Scientist: A tryptophan sits among acidic loops on this target, a C-type lectin domain-containing protein from Percomorphaceae, and a three-helix minibinder of 85 residues is being altered against it. What are the two starting sequences?

Target sequence: MLFLEKKCPKGWNMFGHSCYFFSTNPGSWEEGRNDCKNRGGDLVVIDDANEQRFVSTFANKAAWIGLNDKVTEGSWKWVDETSLYLANWEEDQPDNGGGDPEWGEEDCIHVRDDNKASWNDLSCEISLFWICEKV
Starting binder sequence: SEELVRQFEALYEQVKELIAQGDKEEEIVVLLKQMRALAREQKAIAQQNPDYKSYFKYMKANLSRIRREASASFLRDERRRAAAQ

Predicted structure:
Amino acid sequence: MLFLEKKCPKGWNMFGHSCYFFSTNPGSWEEGRNDCKNRGGDLVVIDDANEQRFVSTFANKAAWIGLNDKVTEGSWKWVDETSLYLANWEEDQPDNGGGDPEWGEEDCIHVRDDNKASWNDLSCEISLFWICEKV
Amino acid sequence: SEELVRQFEALYEQVKELIAQGDKEEEIVVLLKQMRALAREQKAIAQQNPDYKSYFKYMKANLSRIRREASASFLRDERRRAAAQ
């Protein structure tokens, strides 16, 4: 499968060989994921420091990314079902894997609206913006 | 489908070769994202036909493995570049 030179859909931003959409309305993590799927993608999966830096450039609102610990508490999984490996940037790892089993059954990861788009875990029900990625 | 597995395996081998060459981070990430797209397509097929669930499971496990190997190589390459200063 070769990358073809192709412009991203209207309203999307290109970085590398992917297209990214920053939502204009907030919602829960699941609402964001469904929106991304309806657009032909999924919530963003950040593969390296360059992609994180790109996200930090465009994230001016707290936004969901494609990472959660819904299946196993404290075990972070991307929406492509792969496990989180220690990222090249290290500093922005989730604090604790989230959950009080009684109350915080599942946590999801968002980027903050700071200069680094640092990662933070919150209950997946909280209403935030989200970032979609389409290859 | 078996074709998606063949395409996935070809990309897997290309990523391993690029890791061995060193300093190929941009090229590796492109291939990893293509592998993710193939796995997503296989998942959709497996949801409609259980006979393909094992293919998806295989692709998912190997995507996770190669992403880990790639991430480790990125750190190693960065340290090597820094040491050459």
């Amino acid at each position: 499968m070769l990358f073809l030179e192709k412009k991203c859909p209207k309203g999307w931003n290109m970085f590398g060989h992917s297209c990214y959409f920053f939502s204009t309305n907030p919602g829960s993590w699941e609402e964001g994921r469904n929106d991304c799927k309806n657009r032909g993608g999924d919530l963003v999966v950040i593969d390296d420091a360059n992609e994180q830096r790109f996200v930090s450039t465009f994230a001016n609102k707290a936004a969901w990314i494609g990472l959660n610990d819904k299946v196993t508490e404290g075990s972070w999984k991307w929406v492509d079902e792969t496990s989180l490996y220690l990222a090249n940037w290290e500093e922005d790892q989730p604090d604790n894997g989230g959950g009080d089993p009684e109350w915080g059954e599942e946590d999801c990861i968002h980027v903050r609206d700071d200069n680094k788009a640092s990662w933070n875990d919150l209950s997946c029900e909280i209403s935030l913006f989200w970032i979609c990625e389409k290859v | 489908s078996e074709e998606l597995v063949r395409q996935f395996e070809a990309l897997y081998e290309q990523v391993k070769e690029l890791i061995a060459q060193g300093d190929k981070e941009e090229e590796i990430v492109v291939l990893l994202k293509q592998m993710r797209a193939l796995a997503r397509e296989q998942k959709a097929i497996a949801q409609q036909n259980p006979d393909y669930k094992s293919y998806f499971k295989y692709m998912k496990a190997n995507l996770s493995r190669i992403r880990r190997e790639a991430s480790a190589s990125f750190l190693r390459d960065e340290r090597r570049r820094a040491a050459a200063q």

Colleague: That tryptophan is W78 of the target. D47, D48, D80 and E81 lie nearby in the sequence, so much of this surface is negatively charged. The starting binder has no modelled pose that can be trusted. Both the structures and the rankings here are computed, and no experiment stands behind any of them.

Scientist: The first mutant is E25R/R67T/A72F, with position 25 on the binder's helix 2 and the other two on helix 3. How does it do?

Colleague: It ranks worse, so the starting design remains the baseline. The mutations swap an acid for a base, a base for a small polar residue, and a small residue for an aromatic one. Neither design has a reliable pose, so the contacts can't say which change matters.

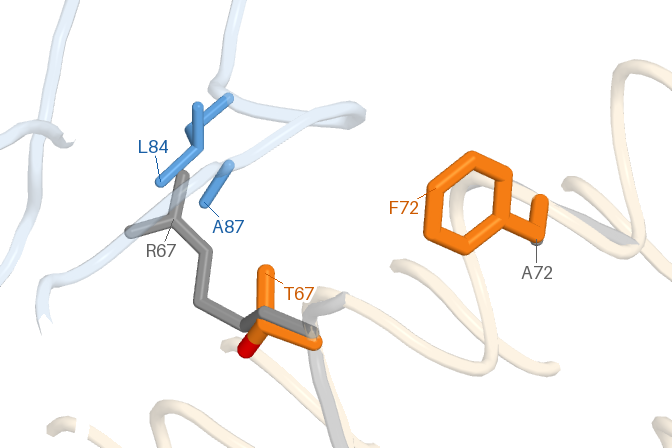
R67T and A72F near target residues L84 and A87, with the old side chains in gray, the new ones in orange and the target's residues in blue. In every panel, a dashed line is a polar contact in that particular model; the description keeps to bonds found in a majority of the models.

Scientist: Next is A37V/R40F, both on helix 2. What happens?

Colleague: The modelled interaction gets stronger, and this mutant becomes the baseline. V37 now rests against the target's V135, a greasy pairing that probably helps. F40 finds no lasting partner on the target, so its share in the gain is unclear.

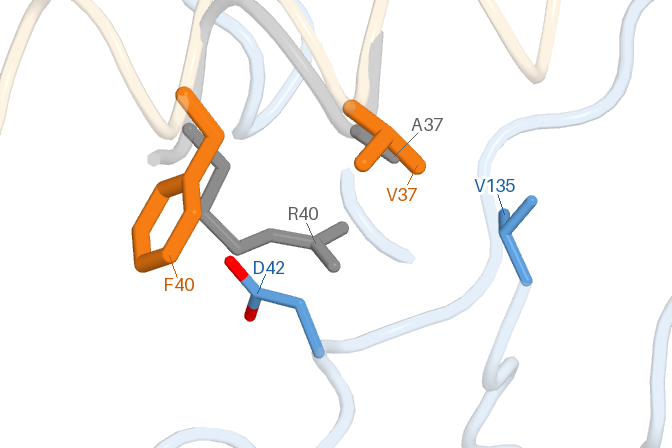
R40F and A37V, with target residues D42 and V135.

Scientist: On that baseline, V30I/L75E changes one residue on helix 2 and one on helix 3. Better or worse?

Colleague: The predicted effect is positive, and both mutations are kept. V30 touches the target's F3 and H17, while I30 keeps only H17. L75 leans on N88, and E75 has just a faint contact with A87 and N88. The contacts shrink if anything, so they don't explain the gain.

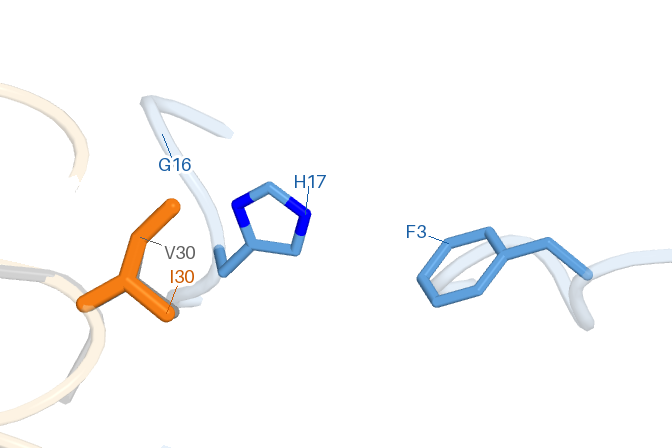
V30I, with target residues F3, G16 and H17.

Scientist: R36Q/S71K takes a charge off helix 2 and puts one on helix 3. What does that do?

Colleague: It is expected to be a far weaker binder, and the baseline stands. R36 lies against the target's V45 and D80 and forms a salt bridge with E133. S71 only grazes N88. The mutant has no dependable pose. Glutamine has no charge to offer E133, which is a likely part of the problem, though S71K changes at the same time.

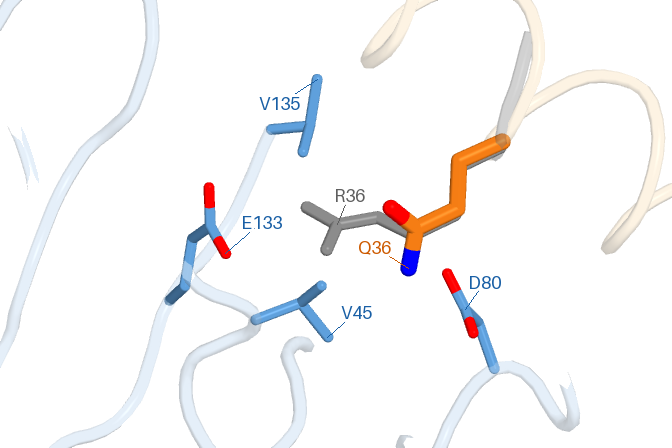
R36Q laid onto the earlier design's pose, with target residues V45, D80, E133 and V135.

Scientist: And K33W/K43E, both on helix 2?

Colleague: This one is predicted to diminish binding sharply, so it is dropped. K33 makes salt bridges with the target's D47, E51 and E133, hydrogen-bonds to the backbone of V45 and lies along V135. K43 pairs with E81. Both mutations remove a positive charge facing acids, which probably hurts, but the pair can't be separated.

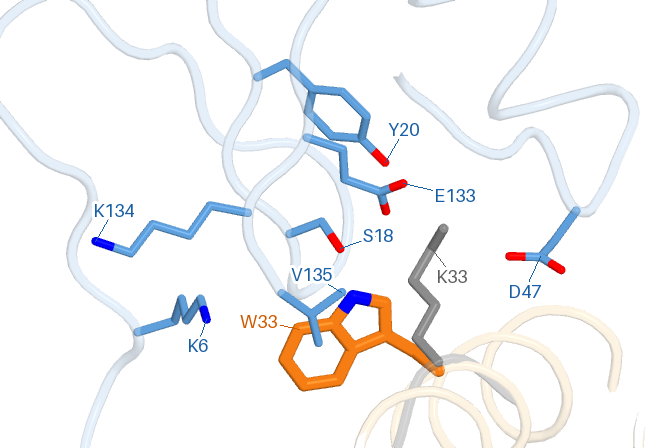
K33W laid onto the earlier design's pose, with target residues K6, S18, Y20, D47, E133, K134 and V135.

Scientist: L63I/R68E sits entirely on helix 3. What is the result?

Colleague: It ranks far worse, and the baseline is unchanged. In the baseline, L63 rests on the target's T82 and R68 lies against Y85. Neither contact survives in a pose worth trusting. L63I is a subtle change of shape and R68E reverses a charge, but the contacts don't show which one does the damage.

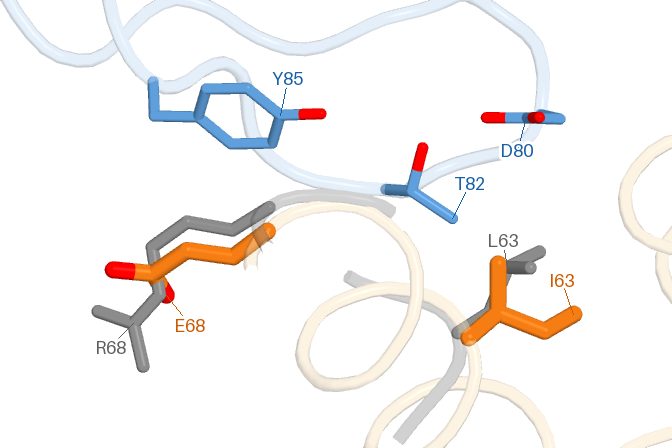
L63I and R68E, with target residues D80, T82 and Y85.

Scientist: L63V/F74D changes position 63 again, now alongside F74 on the same helix. How does it fare?

Colleague: The modelled interaction gets much weaker, so neither mutation is carried forward. L63 covers T82, and F74 sits against the target's D48. Placing an aspartate beside D48 sets like charges together, a plausible cause, although the shorter V63 may contribute too.

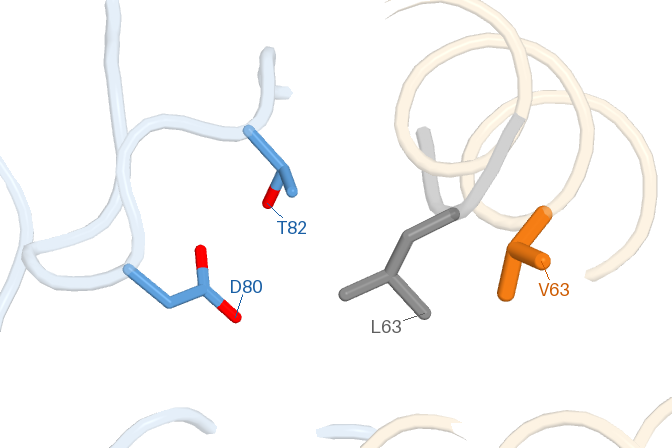
L63V laid onto the earlier design's pose, with target residues D80 and T82.

Scientist: What about R36L/L63I, one mutation on helix 2 and one on helix 3?

Colleague: The predicted effect is strongly negative, and the baseline holds. R36 is the residue paired with E133 and touching V45 and D80, while L63 meets T82. Leucine, like the glutamine tried earlier, can't supply R36's positive charge, which may be why the pose is lost. L63I is still a confounder.

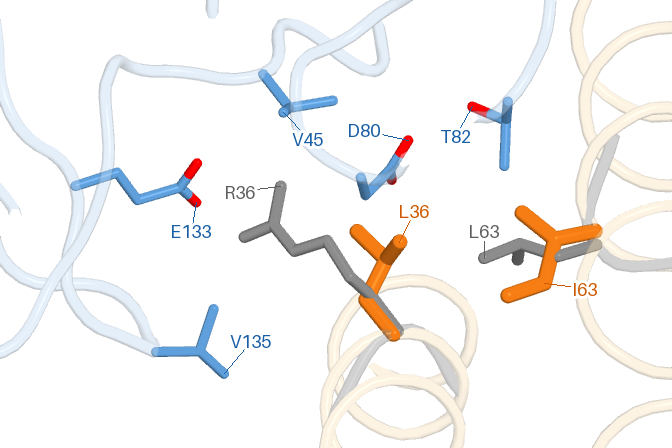
R36L and L63I laid onto the earlier design's pose, with target residues V45, D80, T82, E133 and V135.

Scientist: S64V/E75K trades a polar residue for a greasy one and an acid for a base, both on helix 3. Outcome?

Colleague: It is expected to be a much weaker binder and is set aside. S64 touches the target's T82, and its side chain hydrogen-bonds to the backbone of S83. Valine's side chain can't make that bond, a probable loss. E75 has only slight contact with A87 and N88, so the effect of E75K is hard to read.

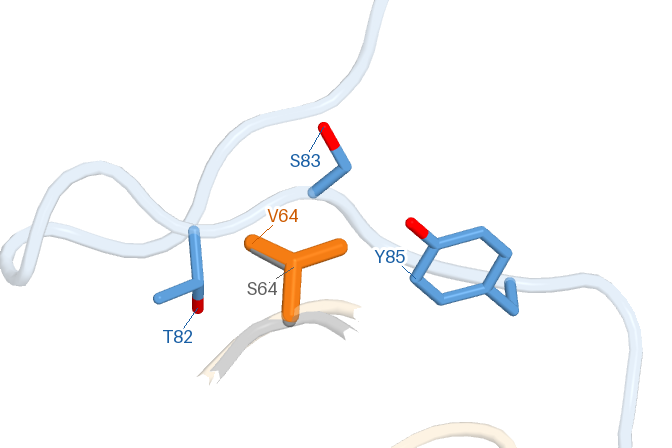
S64V laid onto the earlier design's pose, with target residues T82, S83 and Y85.

Scientist: F56Y/S64D gives helix 3 a hydroxyl and a negative charge. Where does it rank?

Colleague: It ranks better and becomes the baseline. F56 rests on E81, and Y56 hydrogen-bonds to it. D64 keeps the bond to the backbone of S83, adds hydrogen bonds to S83 and Y85, and touches T82 and Y85. The extra polar contacts probably help, even on an acidic surface. Elsewhere, R36 switches its salt bridge from E133 to D47 and D80, K33 loses its bond to the backbone of V45, R67 loses one to T82, and S71 reaches L86.

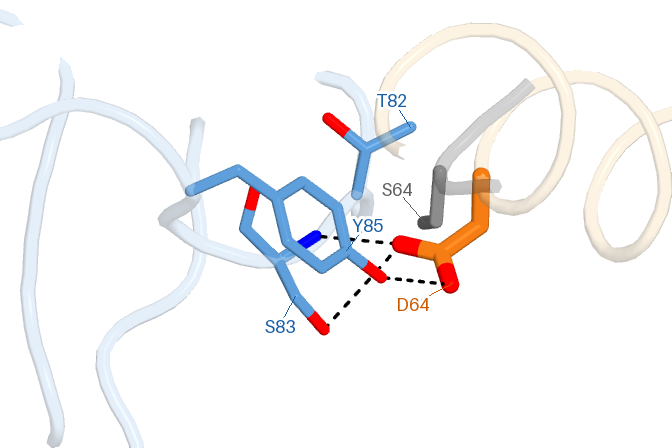
S64D, with target residues T82, S83 and Y85.

Scientist: K60P/L63V puts a proline into helix 3. What follows?

Colleague: It is predicted to diminish binding severely, so the baseline stays. K60 lies against the target's E81 and forms a salt bridge with it, while L63 covers T82. Proline tends to disrupt helices, which is a likely reason the pose falls apart, though L63V comes with it.

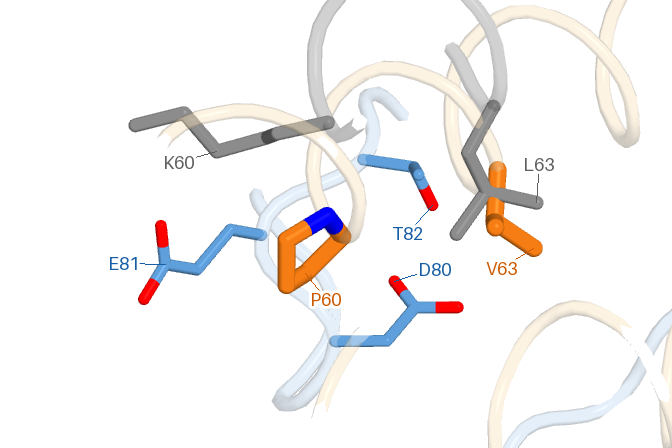
K60P and L63V laid onto the earlier design's pose, with target residues D80, E81 and T82.

Scientist: R68K is a single mutation on helix 3 that keeps the charge. Any difference?

Colleague: Essentially none: the mutant ranks level with the baseline, which keeps R68. Either side chain rests against the target's Y85, so they appear interchangeable here.

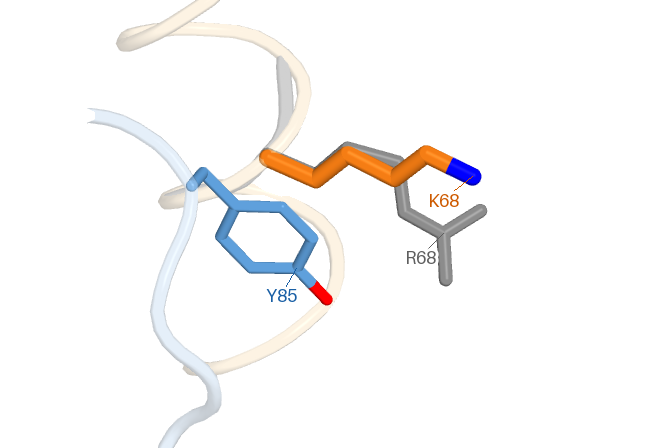
R68K, with target residue Y85.

Scientist: R67L is also a single mutation, this time removing a charge from helix 3. What does it do?

Colleague: The modelled interaction gets far weaker, and R67 stays. R67 forms salt bridges with the target's D47 and D80, hydrogen-bonds to the backbone of I46 and lies against W78, T82 and Y85. Leucine can't pair with those acids, the likeliest reason the pose is lost. With nothing else changed, the drop belongs to this mutation.

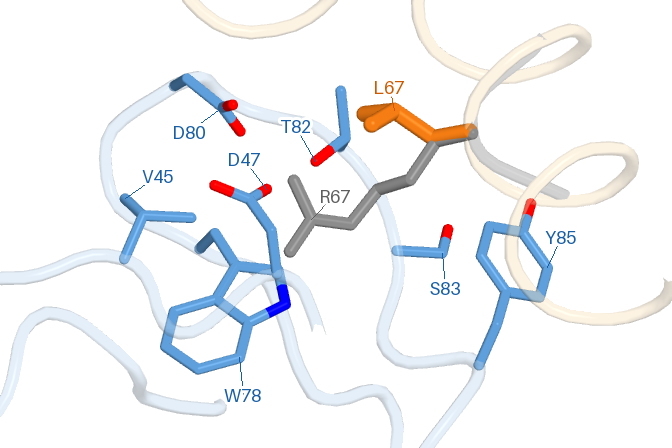
R67L laid onto the earlier design's pose, with target residues V45, D47, W78, D80, T82, S83 and Y85.

Scientist: And R67K, at the same position?

Colleague: This mutant is predicted to boost binding, and K67 enters the baseline. Lysine holds both salt bridges, to D47 and D80, hydrogen-bonds to T82 and still touches T82 and Y85. It gives up W78 and the backbone of I46. R36 returns to E133, and K33 regains the backbone of V45. Keeping the charge fits the result, but why lysine beats arginine is less clear.

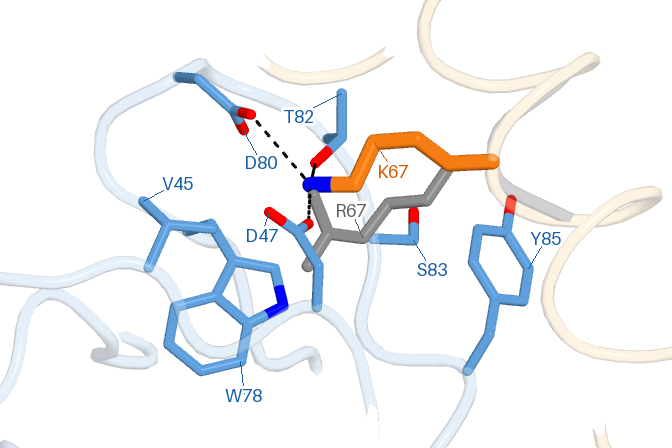
R67K, with target residues V45, D47, W78, D80, T82, S83 and Y85.

Scientist: K43L/K60R/K67L alters three lysines, one on helix 2 and two on helix 3. How does it rank?

Colleague: Far worse, so all three lysines stay. K43 and K60 each form a salt bridge with E81, and K67 holds D47 and D80. K60R preserves its charge, whereas the two leucines remove theirs, so they are the likelier culprits. K67L also echoes the failure of R67L.

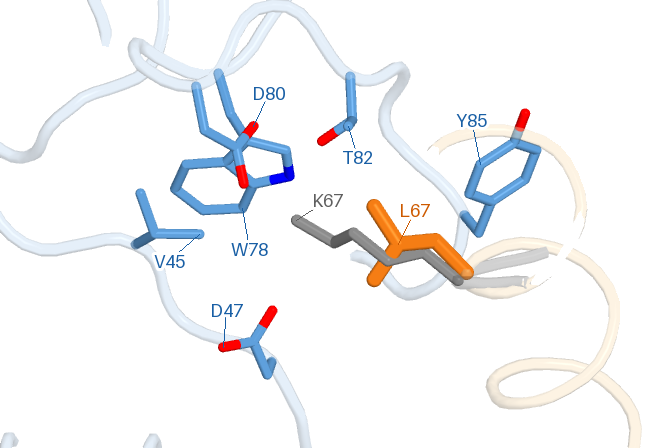
K67L laid onto the earlier design's pose, with target residues V45, D47, W78, D80, T82 and Y85.

Scientist: Then Y56G/K67E, both on helix 3?

Colleague: The predicted effect is heavily negative, and the baseline is untouched. Y56 loses its whole side chain, and with it the hydrogen bond to E81. E67 would set a negative charge near D47 and D80, where repulsion is the probable trouble. The two effects can't be divided.

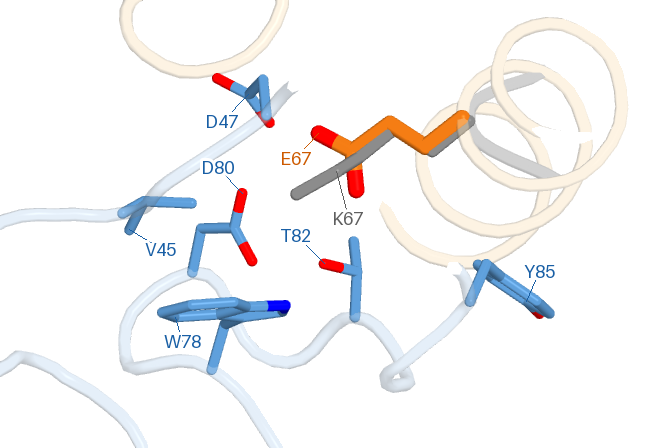
K67E laid onto the earlier design's pose, with target residues V45, D47, W78, D80, T82 and Y85.

Scientist: K57E/K60V/S71A makes three changes on helix 3, two of them removing a lysine. What is the verdict?

Colleague: It is expected to be a stronger binder, and all three mutations are kept. V60 loses the salt bridge with E81 but still rests on it, and K43 continues to pair with that acid. A71 touches Y85 as well as L86, and Y56 now lies against E81. Position 57 has no lasting contact before or after. The small, greasy A71 may suit its neighbors, but no single mutation can claim the gain.

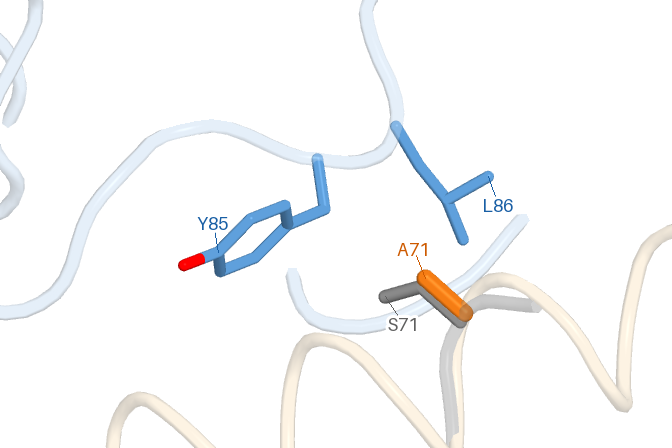
S71A, with target residues Y85 and L86.

Scientist: Where does that leave the design?

Colleague: This last mutant is the best overall. It ranks far better than the start, and its modelled pose is now a confident one.

Final binder sequence: SEELVRQFEALYEQVKELIAQGDKEEEIVILLKQMRVLAFEQKAIAQQNPDYKSYYEYMVANLDRIKREAAASFERDERRRAAAQ

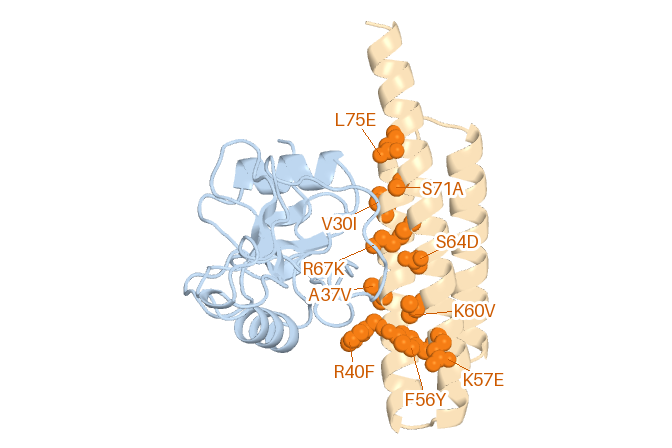
The whole final complex, with the target in pale blue, the binder in pale orange and the side chains that differ from the start as orange spheres.

Scientist: So what does this target want from a binder?

Colleague: The predictions favor positive charge facing its acids. Position 67 is the clearest case: lysine ranks above arginine, and leucine alone ruins the pose. K33 and R36 on helix 2 serve D47, E51 and E133, and K43 serves E81. Every loss of charge at those three ranks far worse, though always alongside another mutation. Charge isn't needed everywhere, since V60 is tolerated beside E81.

Position 64 favors a side chain that can hydrogen-bond to S83, and position 56 an aromatic with a hydroxyl for E81. V37 against V135, L63 on T82 and A71 by Y85 and L86 supply the greasy contacts. At 68, arginine and lysine do equally well.

The things to avoid are acids facing D47, D48 and D80, and proline within helix 3. E25 still sits close to D48 with the same charge, a possible weak spot that the predictions leave unresolved.